Scientist: A tyrosine on a strand of YafQ, the mRNA interferase toxin of Escherichia coli, sits beside the helices this nanobody is modelled against. What holds the two proteins together?

The target is: MIQRDIEYSGQFSKDVKLAQKRHKDMNKLKYLMTLLINNTLPLPAVYKDHPLQSSWKGYRDAHVEPDWILIYKLTDKLLRFERTGTHAALFG

The starting nanobody is: QLQLVESGGGLVQAGGSMRLSCAASRNLLIISMGWHRQAPGKQRELVAKIEGDSTRYADSVKGRFTISRDNTKNTVYLQMNSLKVEDTAVYYCAALVLQDFETYWGQGTQVTVSS

Structure prediction before any mutation:
């Protein structure tokens, strides 16, 4: 079983607090995070998981909802949760 | 508010076993739970942690302690076997809560291992 170091960015913590304040269904976010933590890959197709390019090279995008994105980095040794929020908030 | 309810602890002879448990409120989304300990005159140190199915242990307890979780009850257990005098400490339950992204601590329970 692959065990990775798990990191949470400082901005991720702020993004999560904002999602909670806006009454998003945090069970959905936890479930997706748990799939990643447990190395349950590939993610189900509904998440539309895909690599990001350009300034986000090395990161991946998965959709908690159509306009609720989780940006994360996944290597052999590291799982890092970087951002979560709307397309507008994250990509502007 | 997260409430961590610890149980277990006490006095045990070296070579013995003890089980700690820690229950968290059902209405909170917990992403990490675990145990830390603090011996007199020492810094608090991680003993064991569970995130999803992933477990981690301090080198000093590997092979002797086992962390486990009952997902239906938001409860974590620490089975401590082959206890040594060096395991004497106050043991603290800790949980990282997704909703506010804060780590919460139990009140601690004393484990004393006598020779």

Colleague: That tyrosine is target Y8, with each chain numbered sequentially rather than by an antibody scheme. Binder I31, L96 and F101 pack against it, and E51 hydrogen bonds to it. Binder L29, L98 and Q99 rest on the helices. All structures and outcomes here are a model's predictions, plausible but unconfirmed by experiment.

Scientist: What does T to I at position 55, in CDR2, do?

Colleague: It ranks about level with the start. T55 only grazes target Q3, while I55 makes a backbone hydrogen bond to it, which needs no particular side chain. The start remains the current lead.

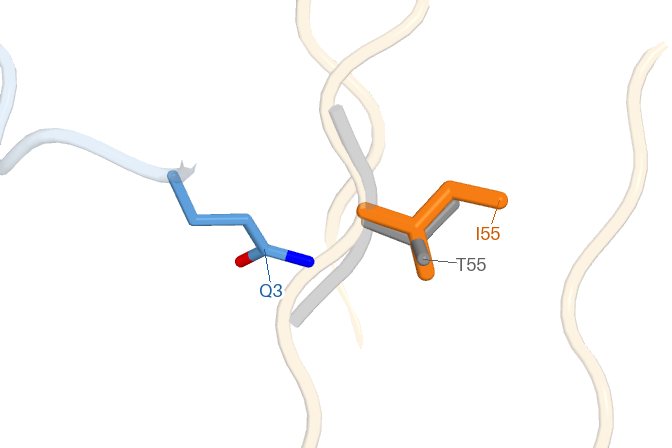
T to I at position 55 near target Q3, with the old side chain gray, the new one orange and target residues blue. The close-ups each come from a single predicted structure, whose polar contacts are dashed; only those that persist from model to model count as bonds in the text.

Scientist: And D to G at position 53 with S to N at position 54?

Colleague: Predicted affinity is essentially unchanged. G53 keeps the backbone hydrogen bond to target N38 but loses aspartate's side-chain bond and packing. N54 bonds to the backbone of target I37, where serine made little contact. A loss and a gain may cancel, and neither mutation is kept.

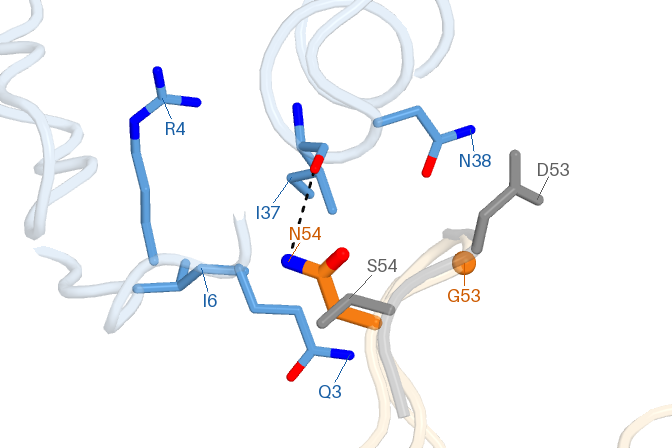
D to G at position 53 and S to N at position 54, with target Q3, I37 and N38.

Scientist: What about Q to N at position 99, in CDR3?

Colleague: It ranks lower. Glutamine lies against target Q20, and asparagine, one carbon shorter, seems to fall just short.

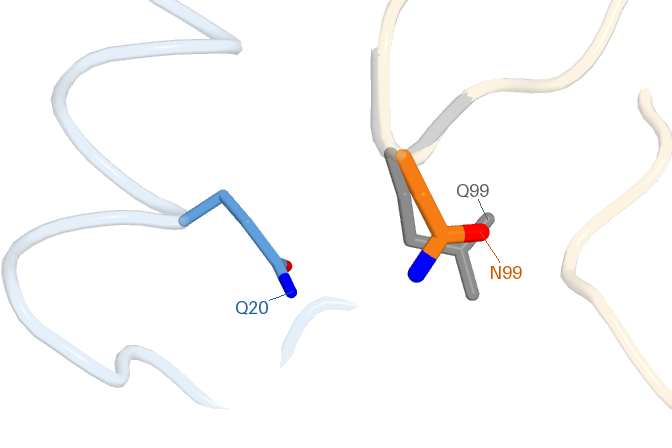
Q to N at position 99, with target Q20.

Scientist: I to L at position 31, in CDR1?

Colleague: The rank hardly moves, so the current lead stands. Leucine keeps target Y8 and adds M33. However, binder E51 loses its contacts and R56 its salt bridge to target D5, perhaps offsetting the gain.

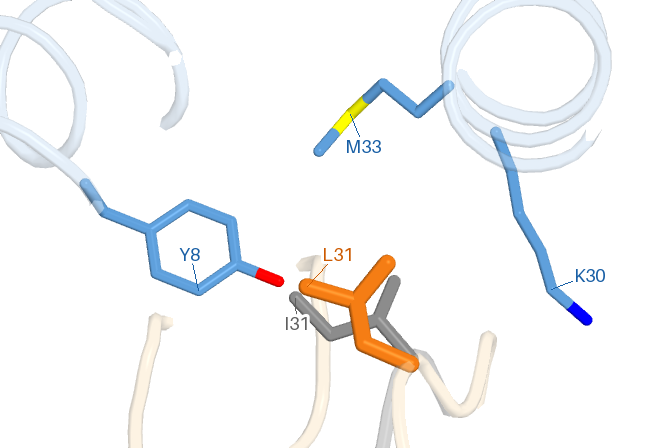
I to L at position 31, with target Y8, K30 and M33.

Scientist: How does G to E at position 52 fare?

Colleague: It is a far poorer predicted binder. Glycine sits just within reach of target I37 and N38, and with glutamate the model finds no reliable binding arrangement. There may be no room for a long, charged side chain.

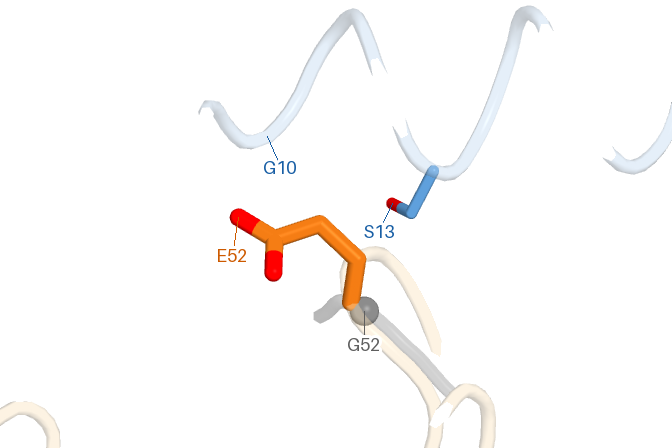
G to E at position 52, with the old binder laid onto the new pose near target G10 and S13.

Scientist: L to F at position 29 together with D to L at position 53?

Colleague: Predicted affinity is much lower. Binder F29 touches the same target residues as leucine, M26, N27 and K30, while L53 cannot make the side-chain hydrogen bond to target N38. Bonds from binder I30 to target K30 and binder E51 to target Y8 also disappear. Either mutation, or both, could be responsible.

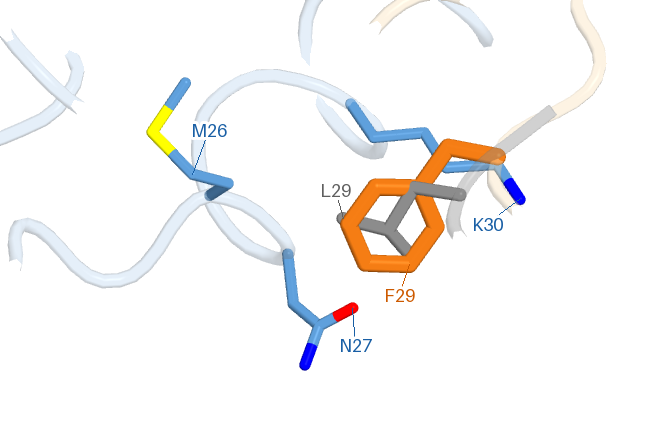
L to F at position 29, with target M26, N27 and K30.

Scientist: And D to H at position 53 alone?

Colleague: That ranks lower. Histidine retains the packing and backbone bond at target N38 but loses the side-chain bond, and binder R56 lets go of target R4 and D5. Aspartate probably fits this polar patch better.

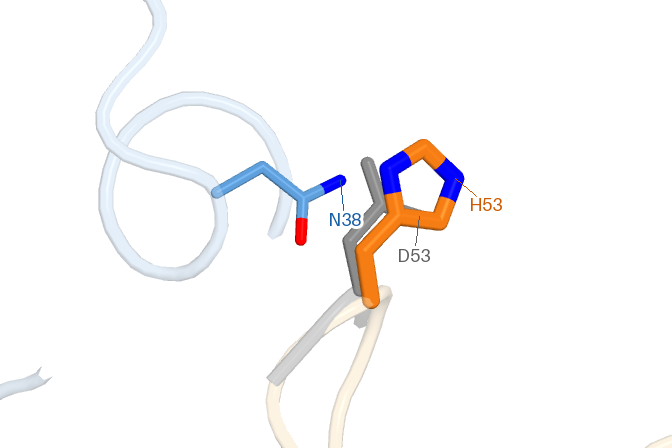
D to H at position 53, with target N38.

Scientist: Suppose I to L at position 31 is paired with S to N at position 54.

Colleague: This is a better predicted binder and becomes the current lead. L31 again adds target M33 to Y8, and N54 settles against target Q3, which serine only brushed, although binder I30 loses its backbone bond to target K30. Since L31 alone makes no difference, N54 appears to help, at least in its company.

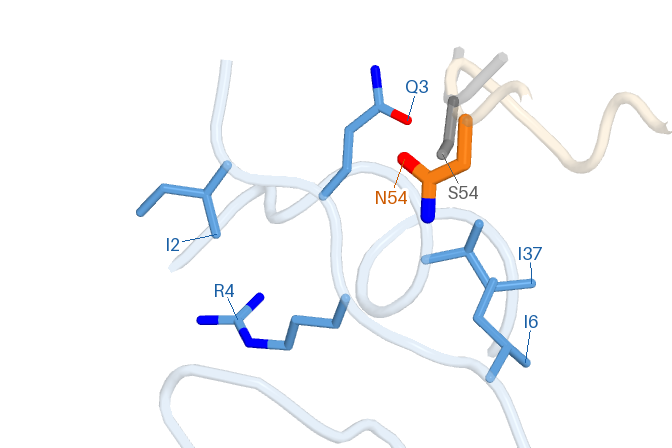
S to N at position 54, with target I2, Q3, R4, I6 and I37.

Scientist: From there, L to W at position 29?

Colleague: It ranks far lower. Leucine's fit against target M26, N27 and K30 gives way to a complex the model cannot place with confidence. Tryptophan is probably too bulky.

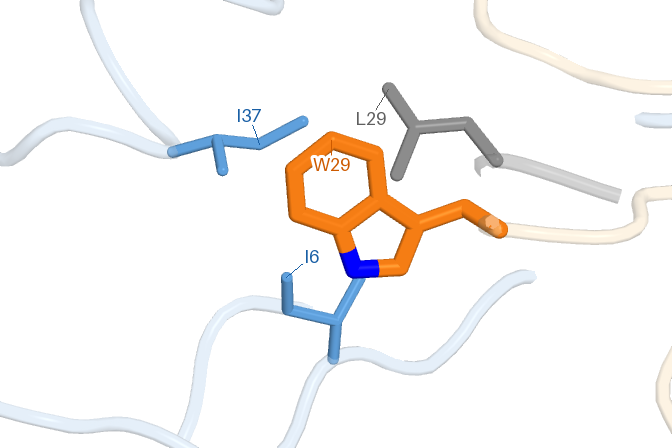
L to W at position 29, with the old binder laid onto the new pose near target I6 and I37.

Scientist: D to H at position 100?

Colleague: Predicted affinity stays about the same, and aspartate is retained. D100 skims target K17, whereas H100 makes a backbone hydrogen bond to target Q20, with no evident benefit.

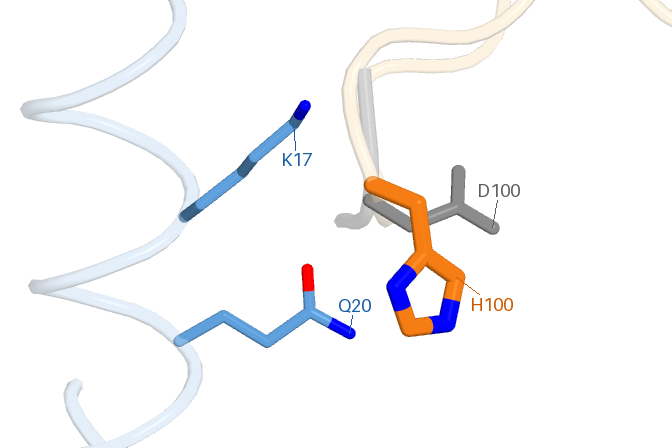
D to H at position 100, with target K17 and Q20.

Scientist: What happens in the round combining T to I at position 55 with F to M at position 101?

Colleague: The result is a much poorer predicted binder. In the current lead, T55 has a backbone bond to target Q3, and F101 covers target Y8, F12, S13 and V16. The variant has no dependable pose, so contacts cannot explain the drop or assign it to one mutation.

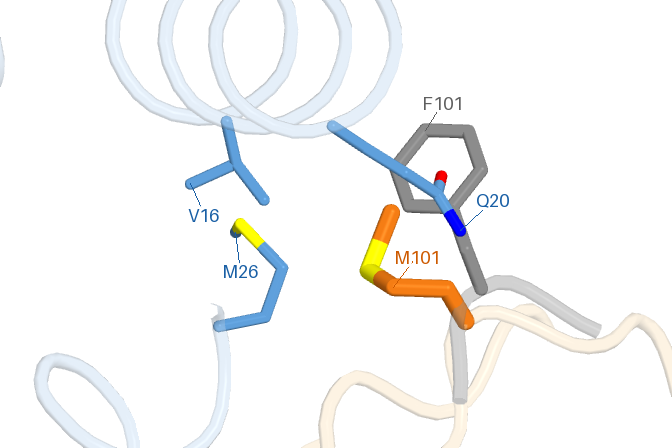
F to M at position 101, with the old binder laid onto the new pose near target V16, Q20 and M26.

Scientist: L to Y at position 98?

Colleague: Predicted affinity is far lower. Leucine nestles against target V16 and K30, while tyrosine leaves the docking uncertain. A rigid ring with a hydroxyl may not fit between those helices.

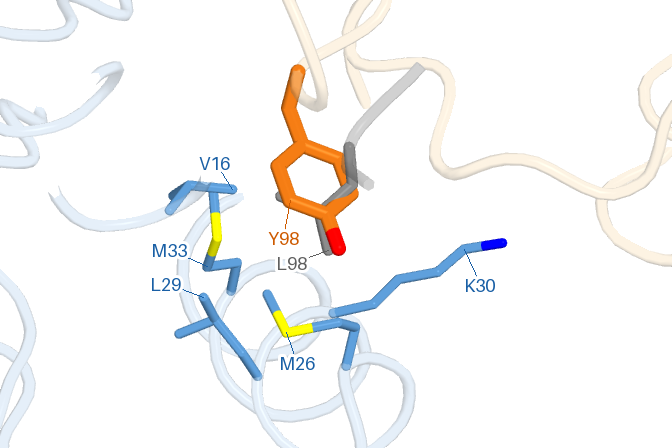
L to Y at position 98, with target V16, M26, L29, K30 and M33.

Scientist: E to V at position 51, in CDR2?

Colleague: It ranks higher and takes over as the current lead. Glutamate here leans on target I6, and valine reaches both I6 and I37. A small hydrophobic side chain probably suits these isoleucines better than a charged one that must shed water.

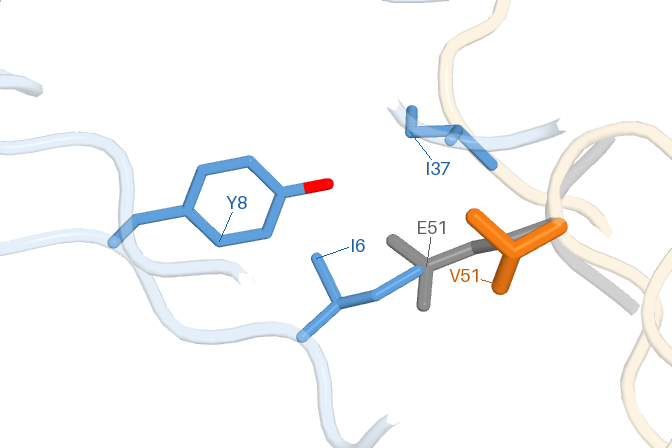
E to V at position 51, with target I6, Y8 and I37.

Scientist: L to D at position 29?

Colleague: That is a far poorer predicted binder. Aspartate gives up leucine's packing on target M26, N27 and K30, keeping only a faint touch on K30. Binder N27 and L28 gain backbone bonds to that lysine, but these apparently cannot replace the nonpolar contact.

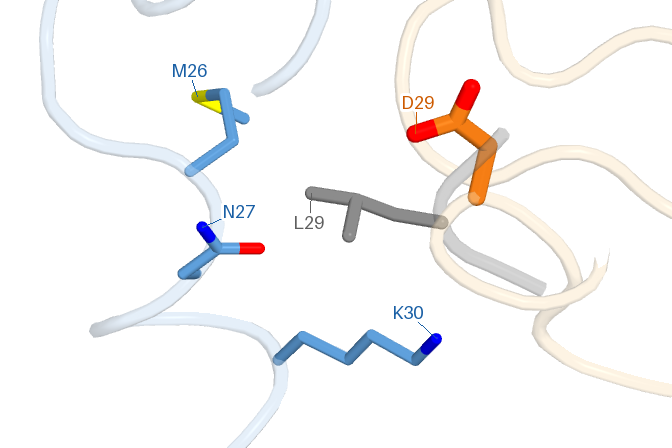
L to D at position 29, with target M26, N27 and K30.

Scientist: N to F at position 54?

Colleague: It ranks slightly lower. The ring spreads over target M1, I2, Q3 and N38, but loses the hydrogen bond that N54 now makes to the backbone of target I37. Binder V51 also slips off I37. Broader contact seems not quite to repay those losses.

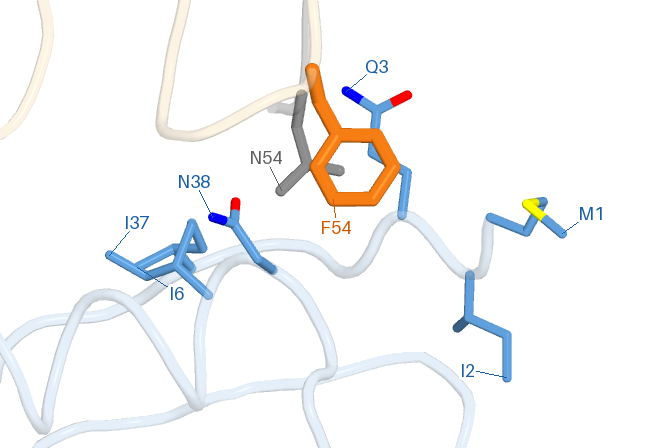
N to F at position 54, with target M1, I2, Q3, I37 and N38.

Scientist: And F to M at position 101 by itself?

Colleague: Predicted affinity is slightly higher, so the mutation is kept. Methionine meets the same target residues, Y8, F12, S13 and V16, while binder N54 stops packing against target Q3. The contacts do not explain the gain. The earlier round with M101 also had I55 and E51, so its effect may depend on the surrounding sequence.

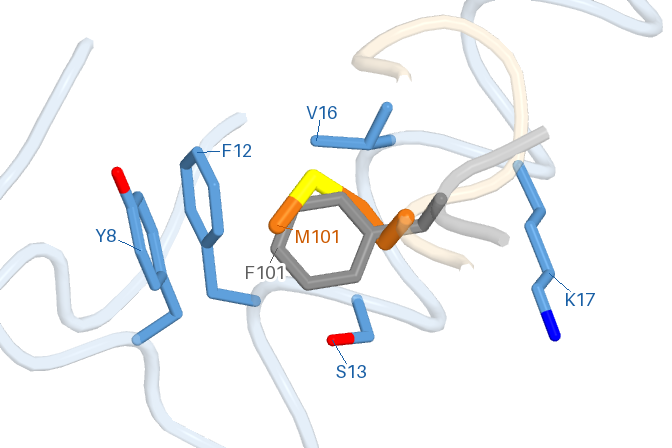
F to M at position 101, with target Y8, F12, S13, V16 and K17.

Scientist: Which design ranks highest overall?

Colleague: That one, carrying L31, V51, N54 and M101. It is a far better predicted binder than the start, with a confidently modelled interface.

Its sequence is: QLQLVESGGGLVQAGGSMRLSCAASRNLLILSMGWHRQAPGKQRELVAKIVGDNTRYADSVKGRFTISRDNTKNTVYLQMNSLKVEDTAVYYCAALVLQDMETYWGQGTQVTVSS

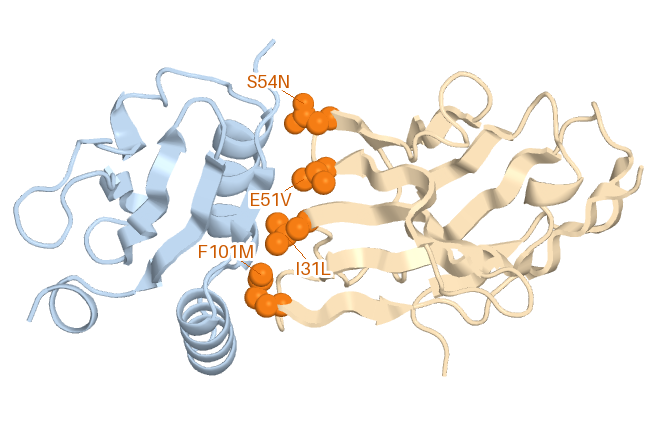
The whole final complex, with the target pale blue, the binder pale orange and side chains that differ from the start as orange spheres.

Scientist: So what does this target want from a binder?

Colleague: The predictions favor moderately sized hydrophobic side chains at the core. Binder L31, L96 and M101 surround target Y8, with phenylalanine nearly as good at 101. Binder V51 meets target I6 and I37, and leucines at binder positions 29 and 98 lie on the helices around target K30.

Around that core they favor polar residues with suitable reach: binder D53 for target N38, N54 for the backbone of target I37, and Q99 for target Q20. Binder R56 and E102 form salt bridges with target D5 and K17, though neither is varied here.

They disfavor tryptophan or aspartate at binder position 29, tyrosine at 98, glutamate at 52, histidine at 53 and the shorter asparagine at 99. Combinations need judging in their own right, since the same mutation can rank very differently with different partners.